User: How can a binder cover a mostly nonpolar surface while also satisfying the backbone hydrogen bonds of a strand beside it? That is the problem at this site on a bacterial oxidoreductase of the aldo/keto reductase family, subgroup 1.

The target sequence, possibly one domain of the protein: MLNEIQILNNGYPMPSVGLGVYKISDEDMTKVVNAAIDAGYRAFDTAYFYDNEASLGRALKDNGVDREDLFITTKLWNDYQGYEKTFEYFNKSIENLQTDYLDLFLIHWPCEADGLFLETYKAMEELYEQGKVKQ

The starting minibinder: QFPRMTRAQVLARAREVAALFAPFARKLGIEIEVWMMVHFPDQPRPQTVYASVWKDKNGRIRYRIVYYDKNGNEVTVYQ

The predicted pose of the binder on its target:
């Protein structure tokens, strides 16, 4: 089964395999997602910059798989770093993905961004404390 | 803990996981990328290994596996 679960340092389970949707068009998204779920995939990796969060969210919701069985990752685009912007674009991503939380929320290119890294990290830490990001 | 795997085991498993999508790559003409978390025995931390499958211009199914070696260098293996 592809949905092998690993326990991370904070005790949160993470699948050991997943599907990246970077190169999947909106037209193909539902077909590929359904095939992945049928094959046992439960982890899906997208980003705000890929401009396909909404098609992924629709495909997962239409499939009917339980949200609690999914591991959803998206990424904050580097230009949207900062305390307030992180919350703003997190909310846009959650709306697109049709979920109340992310399993993992990353910075797309984890390099410096004009000294905003600490403010971005603080916002992500607050999202974690609110239960809106599980890692 | 992610499973500890030799390089040969990683390459074989990554191809196996990506190969589940070979029929879709063949039929739809798209590239599909999967990832898996592995822990190389000679490295201190686990890493993400990426595997892609697509149909080339000659109709052959091709695979690409990308990981980082113990020195931090990106390694690309085509199959």
């Amino acid at each position: 089964m592809l949905n092998e679960i690993q326990i991370l340092n904070n005790g949160y389970p993470m699948p050991s395999v997943g599907l990246g949707v970077y190169k999947i068009s909106d037209e193909d998204m539902t077909k590929v997602v359904n095939a992945a779920i049928d094959a046992g995939y439960r982890a899906f990796d997208t980003a705000y910059f890929y401009d396909n969060e909404a098609s992924l969210g629709r495909a997962l919701k239409d499939n009917g798989v339980d949200r609690e069985d999914l591991f959803i990752t998206t990424k904050l685009w580097n230009d949207y770093q900062g305390y307030e912007k992180t919350f703003e674009y997190f909310n846009k991503s959650i709306e697109n993905l049709q979920t109340d939380y992310l399993d993992l929320f990353l910075i797309h290119w984890p390099c410096e961004a004009d000294g905003l890294f600490l403010e971005t990290y603080k916002a992500m830490e607050e999202l974690y404390e609110q239960g809106k990001v599980k890692q | 803990q992610f499973p500890r795997m030799t390089r040969a085991q990683v390459l074989a498993r990554a191809r196996e996981v990506a190969a589940l999508f070979a029929p879709f790559a063949r039929k739809l003409g798209i590239e599909i990328e999967v990832w898996m978390m592995v822990h190389f025995p000679d490295q201190p931390r686990p890493q993400t290994v990426y595997a892609s499958v697509w149909k080339d211009k000659n109709g052959r199914i091709r695979y690409r596996i990308v990981y980082y070696d113990k020195n931090g260098n990106e390694v690309t293996v085509y199959q």

Expert: The binder's first strand pairs with the target's backbone at Ser16, Gly18 and Gly20, while its first helix lies against a patch that includes target Leu19, Ala35, Ala36 and Tyr41. All structures and binding effects discussed here are computed predictions rather than measurements.

User: What does Phe2→Leu + Met37→Arg do to the starting binder?

Expert: This candidate is predicted to bind more tightly and becomes the working design. In the binder's opening loop, Phe2 touches target Gln6, Leu8 and Ser16, whereas leucine reaches only Gln6. On the first strand, Arg37 trades methionine's contact with target Met14 for Gln6 and Ser16, keeping the backbone hydrogen bond to Ser16. Arginine may suit those polar neighbours, but the gain cannot be assigned to either change alone.

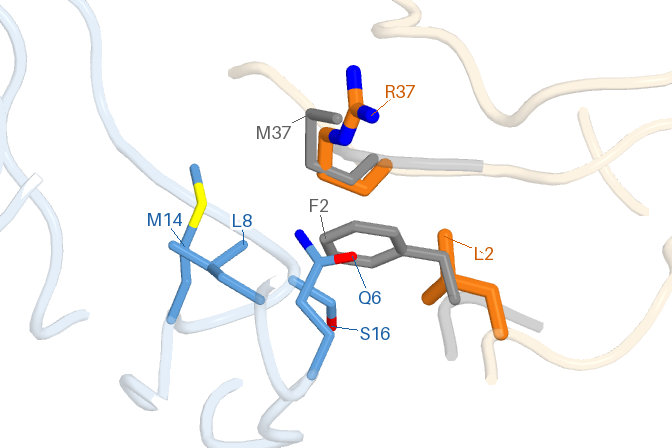
Phe2→Leu + Met37→Arg, with old side chains in gray, new ones in orange, and target Gln6, Leu8, Met14 and Ser16 in blue. Here and below, any dashes link polar atoms that lie close in one sampled model; only those that persist from model to model count as bonds in the text.

User: What about Phe21→Leu, in the binder's first helix?

Expert: Predicted affinity rises, and the change is carried forward. Phenylalanine contacts target Leu19, Val32, Ala36 and Tyr41; leucine sits against Ala35 and Tyr41. Elsewhere, binder Val17, Leu20 and Trp35 gain contacts with target Val17, Met1 and Leu19, respectively. A less bulky hydrophobic side chain may let the surrounding surfaces settle closer together.

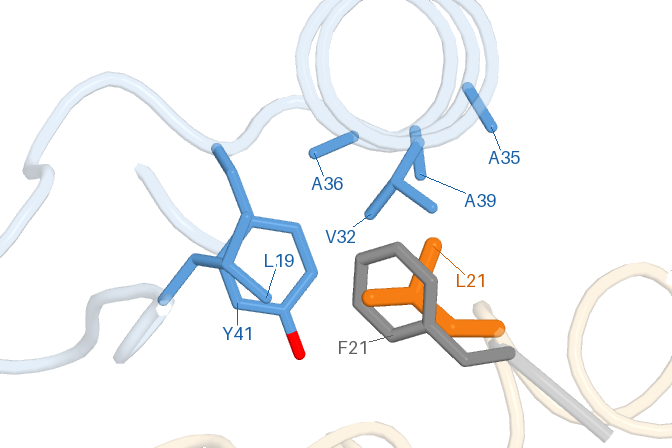
Phe21→Leu with target Leu19, Val32, Ala35, Ala36, Ala39 and Tyr41.

User: And Phe24→Ala, a turn further along that helix?

Expert: The modelled interface improves, so Ala24 joins the working design. The phenyl ring rests on target Ala35, which alanine only grazes, but binder Ile32 now reaches target Val32. Removing a large ring opposite the target's helix plausibly allows a better fit nearby.

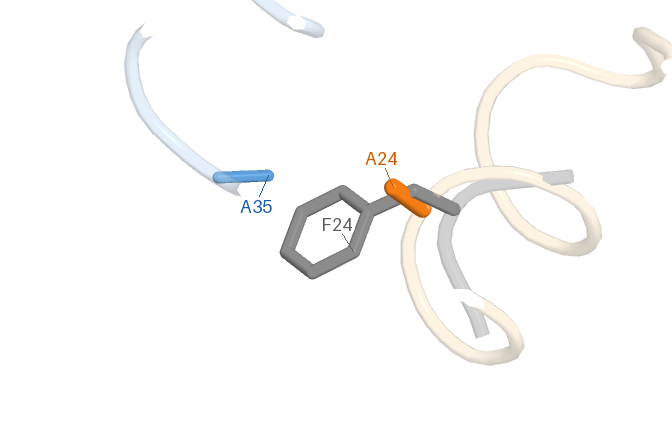
Phe24→Ala beside target Ala35.

User: How does Glu33→Arg fare on the binder's first strand?

Expert: Predicted binding is about the same, and Glu33 stays. Both residues form a backbone hydrogen bond with target Gly20. That bond does not involve the side chain, which may be why reversing the charge matters so little.

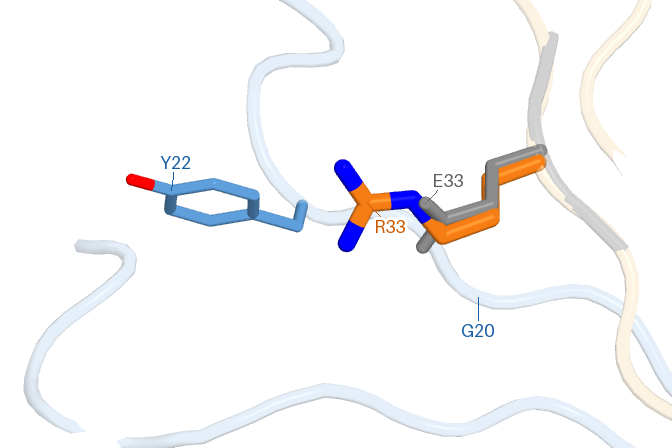
Glu33→Arg near target Gly20 and Tyr22.

User: What happens with Trp35→Gln on the same strand?

Expert: Predicted affinity holds steady, and the working design keeps tryptophan. Its broad ring system accompanies contacts with target Met14, Ser16, Val17, Gly18, Leu19 and Ala43. Glutamine touches target Asp45 instead, while preserving the backbone bond to Gly18. The contacts do not explain why giving up so much packing costs so little.

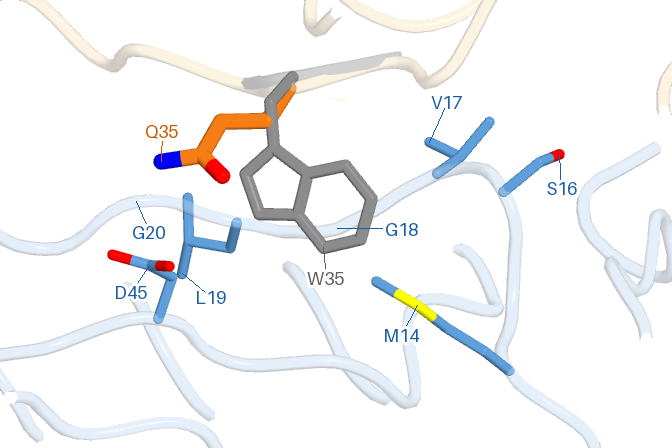
Trp35→Gln with target Met14, Ser16, Val17, Gly18, Leu19, Gly20 and Asp45.

User: What does Leu20→Pro do in the binder's first helix?

Expert: It leaves predicted binding essentially unchanged and is not adopted. Leucine lies against target Leu2, Ala39 and Tyr41, whereas proline just brushes Ala39. Proline also lacks the amide hydrogen used in helical hydrogen bonding, so this tolerance has no obvious explanation.

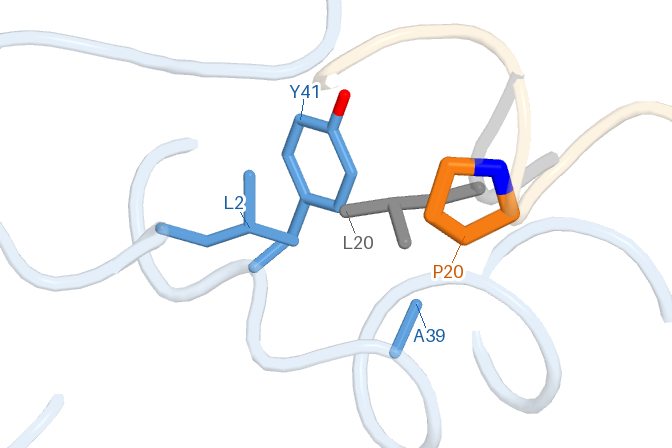
Leu20→Pro beside target Leu2, Ala39 and Tyr41.

User: And Leu21→Phe + Leu28→Phe, both in that helix?

Expert: This candidate is predicted to bind far more weakly, so both leucines stay. Phe21 retains contacts with target Ala35, Ala36 and Tyr41 and adds Leu19, while either residue at binder position 28 touches target Lys31. However, binder Leu20 loses target Tyr41, and binder Ile32 loses target Val32. Extra bulk may prop the surfaces apart. That fits the earlier comparison at position 21, although Phe28 could share the responsibility.

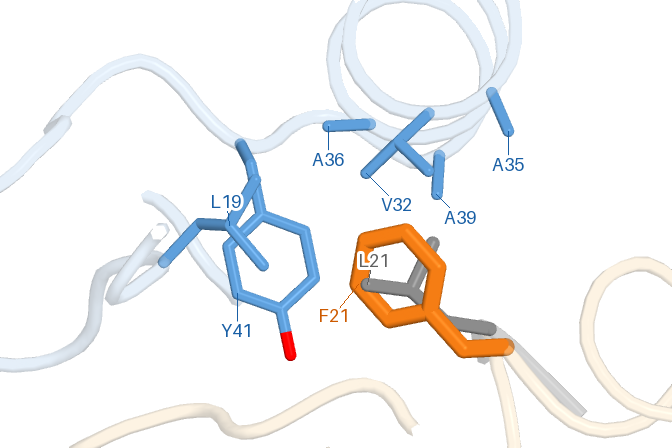
Leu21→Phe with target Leu19, Val32, Ala35, Ala36, Ala39 and Tyr41.

User: What comes of Arg13→Leu + Met36→Leu?

Expert: The modelled interface is about as favorable as before, and neither change is kept. In the binder's helix, Arg13 gives up a salt bridge with target Glu4 for a leucine contact with target Met1. On the strand, Met36 rests against target Val17, while leucine only skims Ser16 and Val17. The effects could each be small, or they could offset one another.

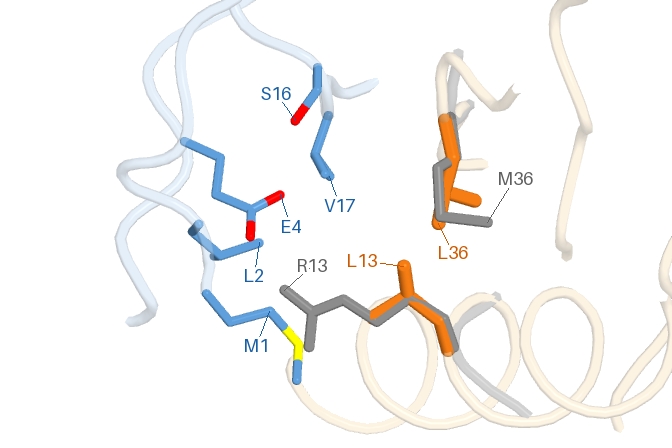
Arg13→Leu + Met36→Leu with target Met1, Leu2, Glu4, Ser16 and Val17.

User: How about Val17→Ile + Leu20→Pro in the binder's helix?

Expert: Predicted affinity hardly moves, leaving the working design as it is. Isoleucine keeps valine's contact with target Val17 and its backbone hydrogen bond to target Tyr41, but loses target Leu2. Proline again trades leucine's packing for a faint touch on target Ala39. Binder Trp35 and Met36 also lose target Met14 and Val17, respectively. Why these losses are tolerated is unclear.

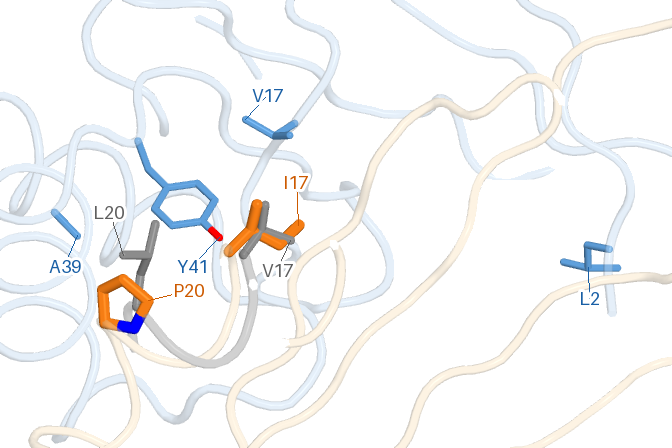
Val17→Ile + Leu20→Pro with target Leu2, Val17, Ala39 and Tyr41.

User: What does Arg37→Gln do on the binder's strand?

Expert: Binding is predicted to be similar, and Arg37 remains. Glutamine makes the same contacts with target Gln6 and Ser16, including the backbone bond to Ser16. A positive charge therefore seems unnecessary here.

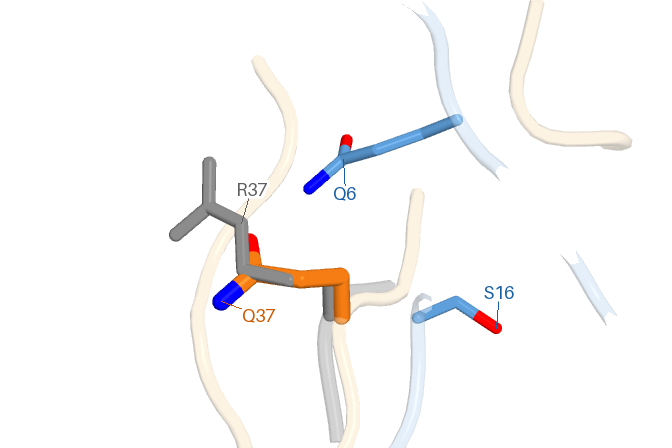
Arg37→Gln beside target Gln6 and Ser16.

User: And Leu21→Asp in the binder's helix?

Expert: The change is predicted to weaken binding greatly and is set aside. Leucine nestles against target Ala35, Ala36 and Tyr41; with aspartate, the binder cannot be placed reliably, so its contacts are unknown. A likely cause is the cost of stripping water from a carboxylate to bury it against a largely nonpolar patch.

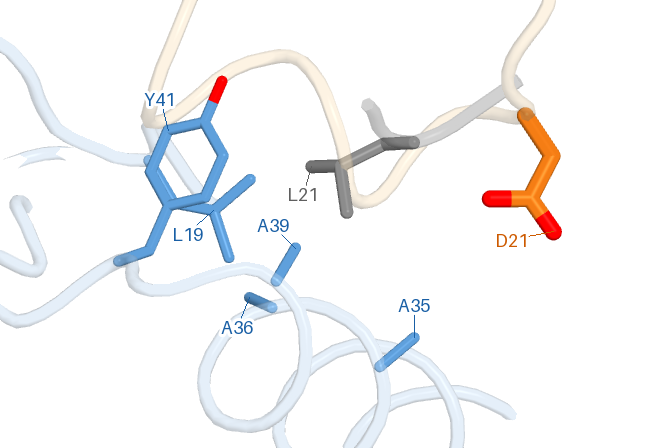
Leu21→Asp laid onto the working design's pose, with target Leu19, Ala35, Ala36, Ala39 and Tyr41.

User: How does Arg37→His compare?

Expert: Predicted affinity is comparable, so arginine is retained. Histidine preserves the contacts with target Gln6 and Ser16 and the backbone bond, and also reaches target Met14. Together with the glutamine candidate, this suggests that differently shaped polar residues can serve here.

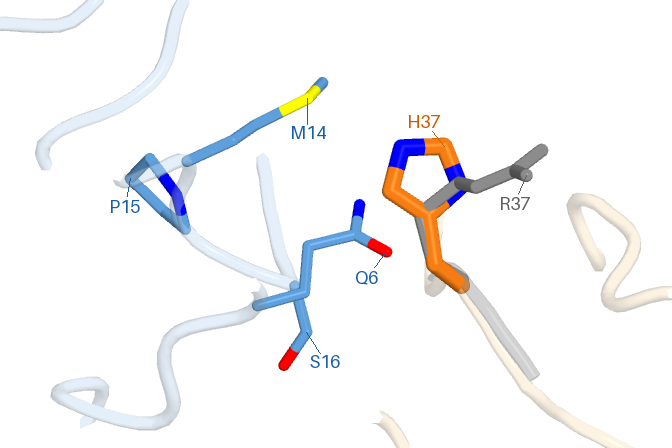
Arg37→His with target Gln6, Met14, Pro15 and Ser16.

User: What about Leu2→Ser + Trp35→His in the binder?

Expert: There is little difference in predicted binding, and neither change goes forward. Serine replaces leucine's packing against target Gln6 with a hydrogen bond. Histidine keeps the backbone bond to target Gly18 but exchanges tryptophan's wide coverage for contacts with Gly20 and Asp45, hydrogen bonding to the latter. Binder Ile32 loses target Val32. The new bonds may compensate for lost packing, though they must compete with bonds to water.

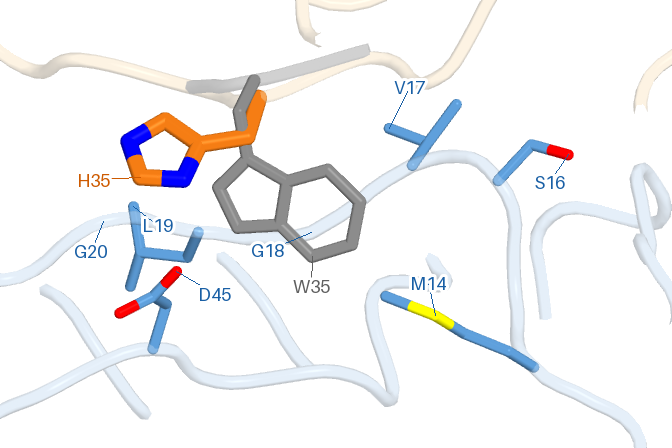
Trp35→His with target Met14, Ser16, Val17, Gly18, Leu19, Gly20 and Asp45.

User: What follows from Arg13→Glu in the binder's helix?

Expert: Computed affinity stays roughly level, and Arg13 is kept. The salt bridge to target Glu4 disappears, glutamate finds no lasting partner, and binder Leu2 loses target Gln6. Since the candidate containing Leu13 also tolerates losing this bridge, it probably contributes little.

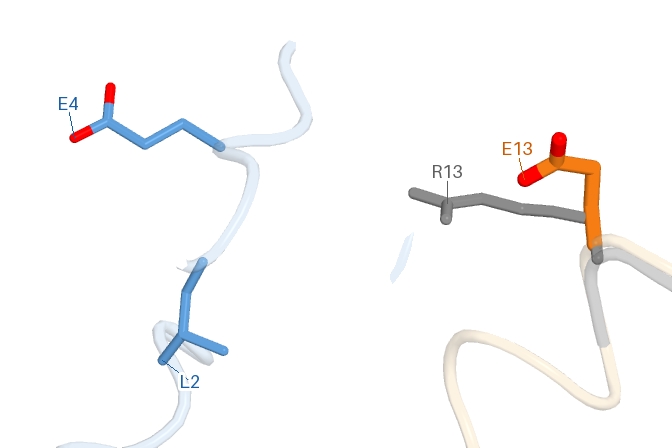
Arg13→Glu near target Leu2 and Glu4.

User: And Trp35→Phe on the binder's strand?

Expert: This candidate is expected to bind about equally well, so tryptophan stays. Phenylalanine still covers target Val17, Gly18 and Leu19, loses Met14, Ser16 and Ala43, and adds Asp45. The backbone bond to Gly18 persists, as it does with glutamine and histidine, suggesting that strand pairing matters more here than ring size.

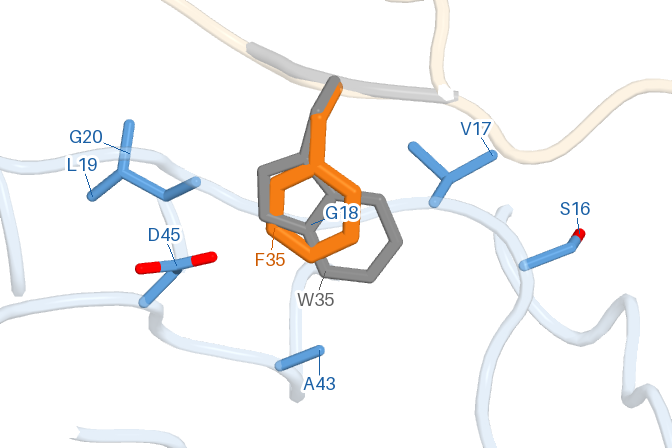
Trp35→Phe with target Ser16, Val17, Gly18, Leu19, Gly20, Ala43 and Asp45.

User: What does Leu21→Val do?

Expert: The modelled interface neither improves nor deteriorates appreciably, and leucine remains. Valine keeps target Ala36 and Tyr41 but no longer reaches Ala35, while binder Ile32 gains target Leu19. A shorter aliphatic side chain apparently suffices for this patch.

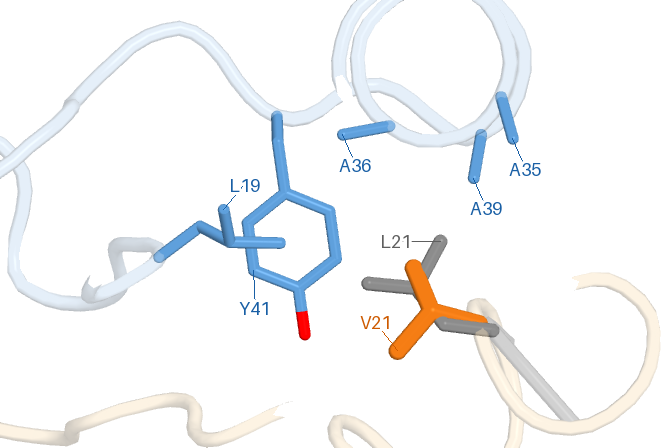
Leu21→Val with target Leu19, Ala35, Ala36, Ala39 and Tyr41.

User: How about Leu21→Ile?

Expert: Predicted binding is again similar, and the working design stands. Isoleucine touches target Ala35 and Ala36 but loses Tyr41. Binder Leu20 also loses that tyrosine, while binder Val17 gains packing against it and binder Ile32 reaches target Leu19. The neighbours seem able to accommodate different branching in a hydrophobic residue of this size.

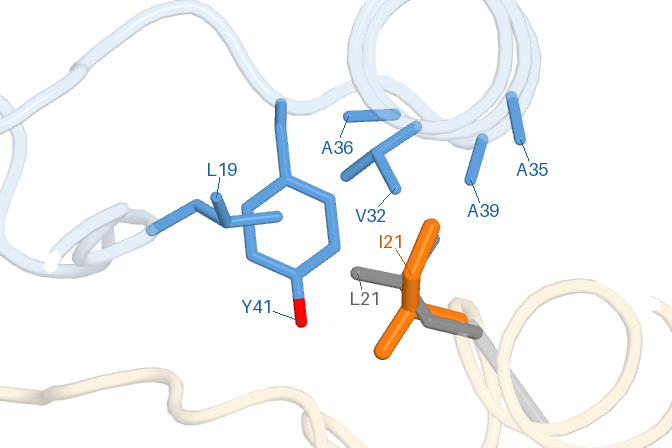
Leu21→Ile with target Leu19, Val32, Ala35, Ala36, Ala39 and Tyr41.

User: What happens with Glu33→Tyr on the binder's strand?

Expert: Predicted affinity is little changed, so glutamate stays. Tyrosine keeps the backbone bond to target Gly20 and adds a contact with target Tyr22, which brings no evident benefit.

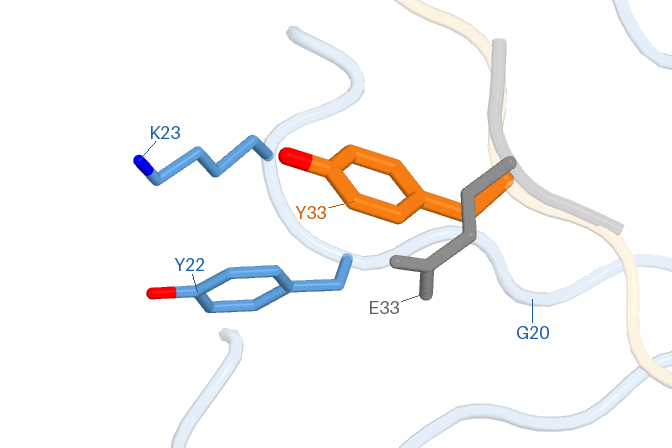
Glu33→Tyr near target Gly20, Tyr22 and Lys23.

User: Which design comes out best overall?

Expert: The working design carrying Phe2→Leu + Phe21→Leu + Phe24→Ala + Met37→Arg. It is predicted to bind far more tightly than the starting binder, and its interface is modelled with confidence.

Its sequence: QLPRMTRAQVLARAREVAALLAPAARKLGIEIEVWMRVHFPDQPRPQTVYASVWKDKNGRIRYRIVYYDKNGNEVTVYQ

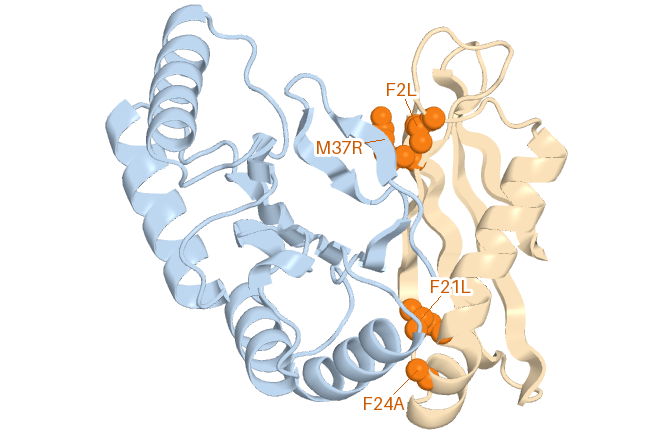
The whole final complex, with the target in pale blue, the binder in pale orange, and side chains that differ from the start as orange spheres.

User: So what does this target want from a binder?

Expert: The predictions favor a paired strand beside a closely fitting hydrophobic helix. Binder positions 33, 35 and 37 bond through their backbones to target Gly20, Gly18 and Ser16, and their side chains have latitude: glutamate, arginine or tyrosine at 33; tryptophan, phenylalanine, glutamine or, in a paired change, histidine at 35; and arginine, glutamine or histidine at 37.

The helix is more selective where it faces target Ala35, Ala36 and Tyr41. There the predictions favor leucine, isoleucine or valine at binder position 21, and alanine over phenylalanine at 24. Binder Val17, Leu20, Leu28, Ile30, Ile32, Val34 and Met36 supply the surrounding packing, though some of it appears dispensable, as does the salt bridge from binder Arg13.

For predicted affinity, the things to avoid are aspartate at 21 and phenylalanine at 21 or 24, with phenylalanine at 28 suspect but not examined alone. How the whole helix fits appears to matter more than how much any one side chain touches.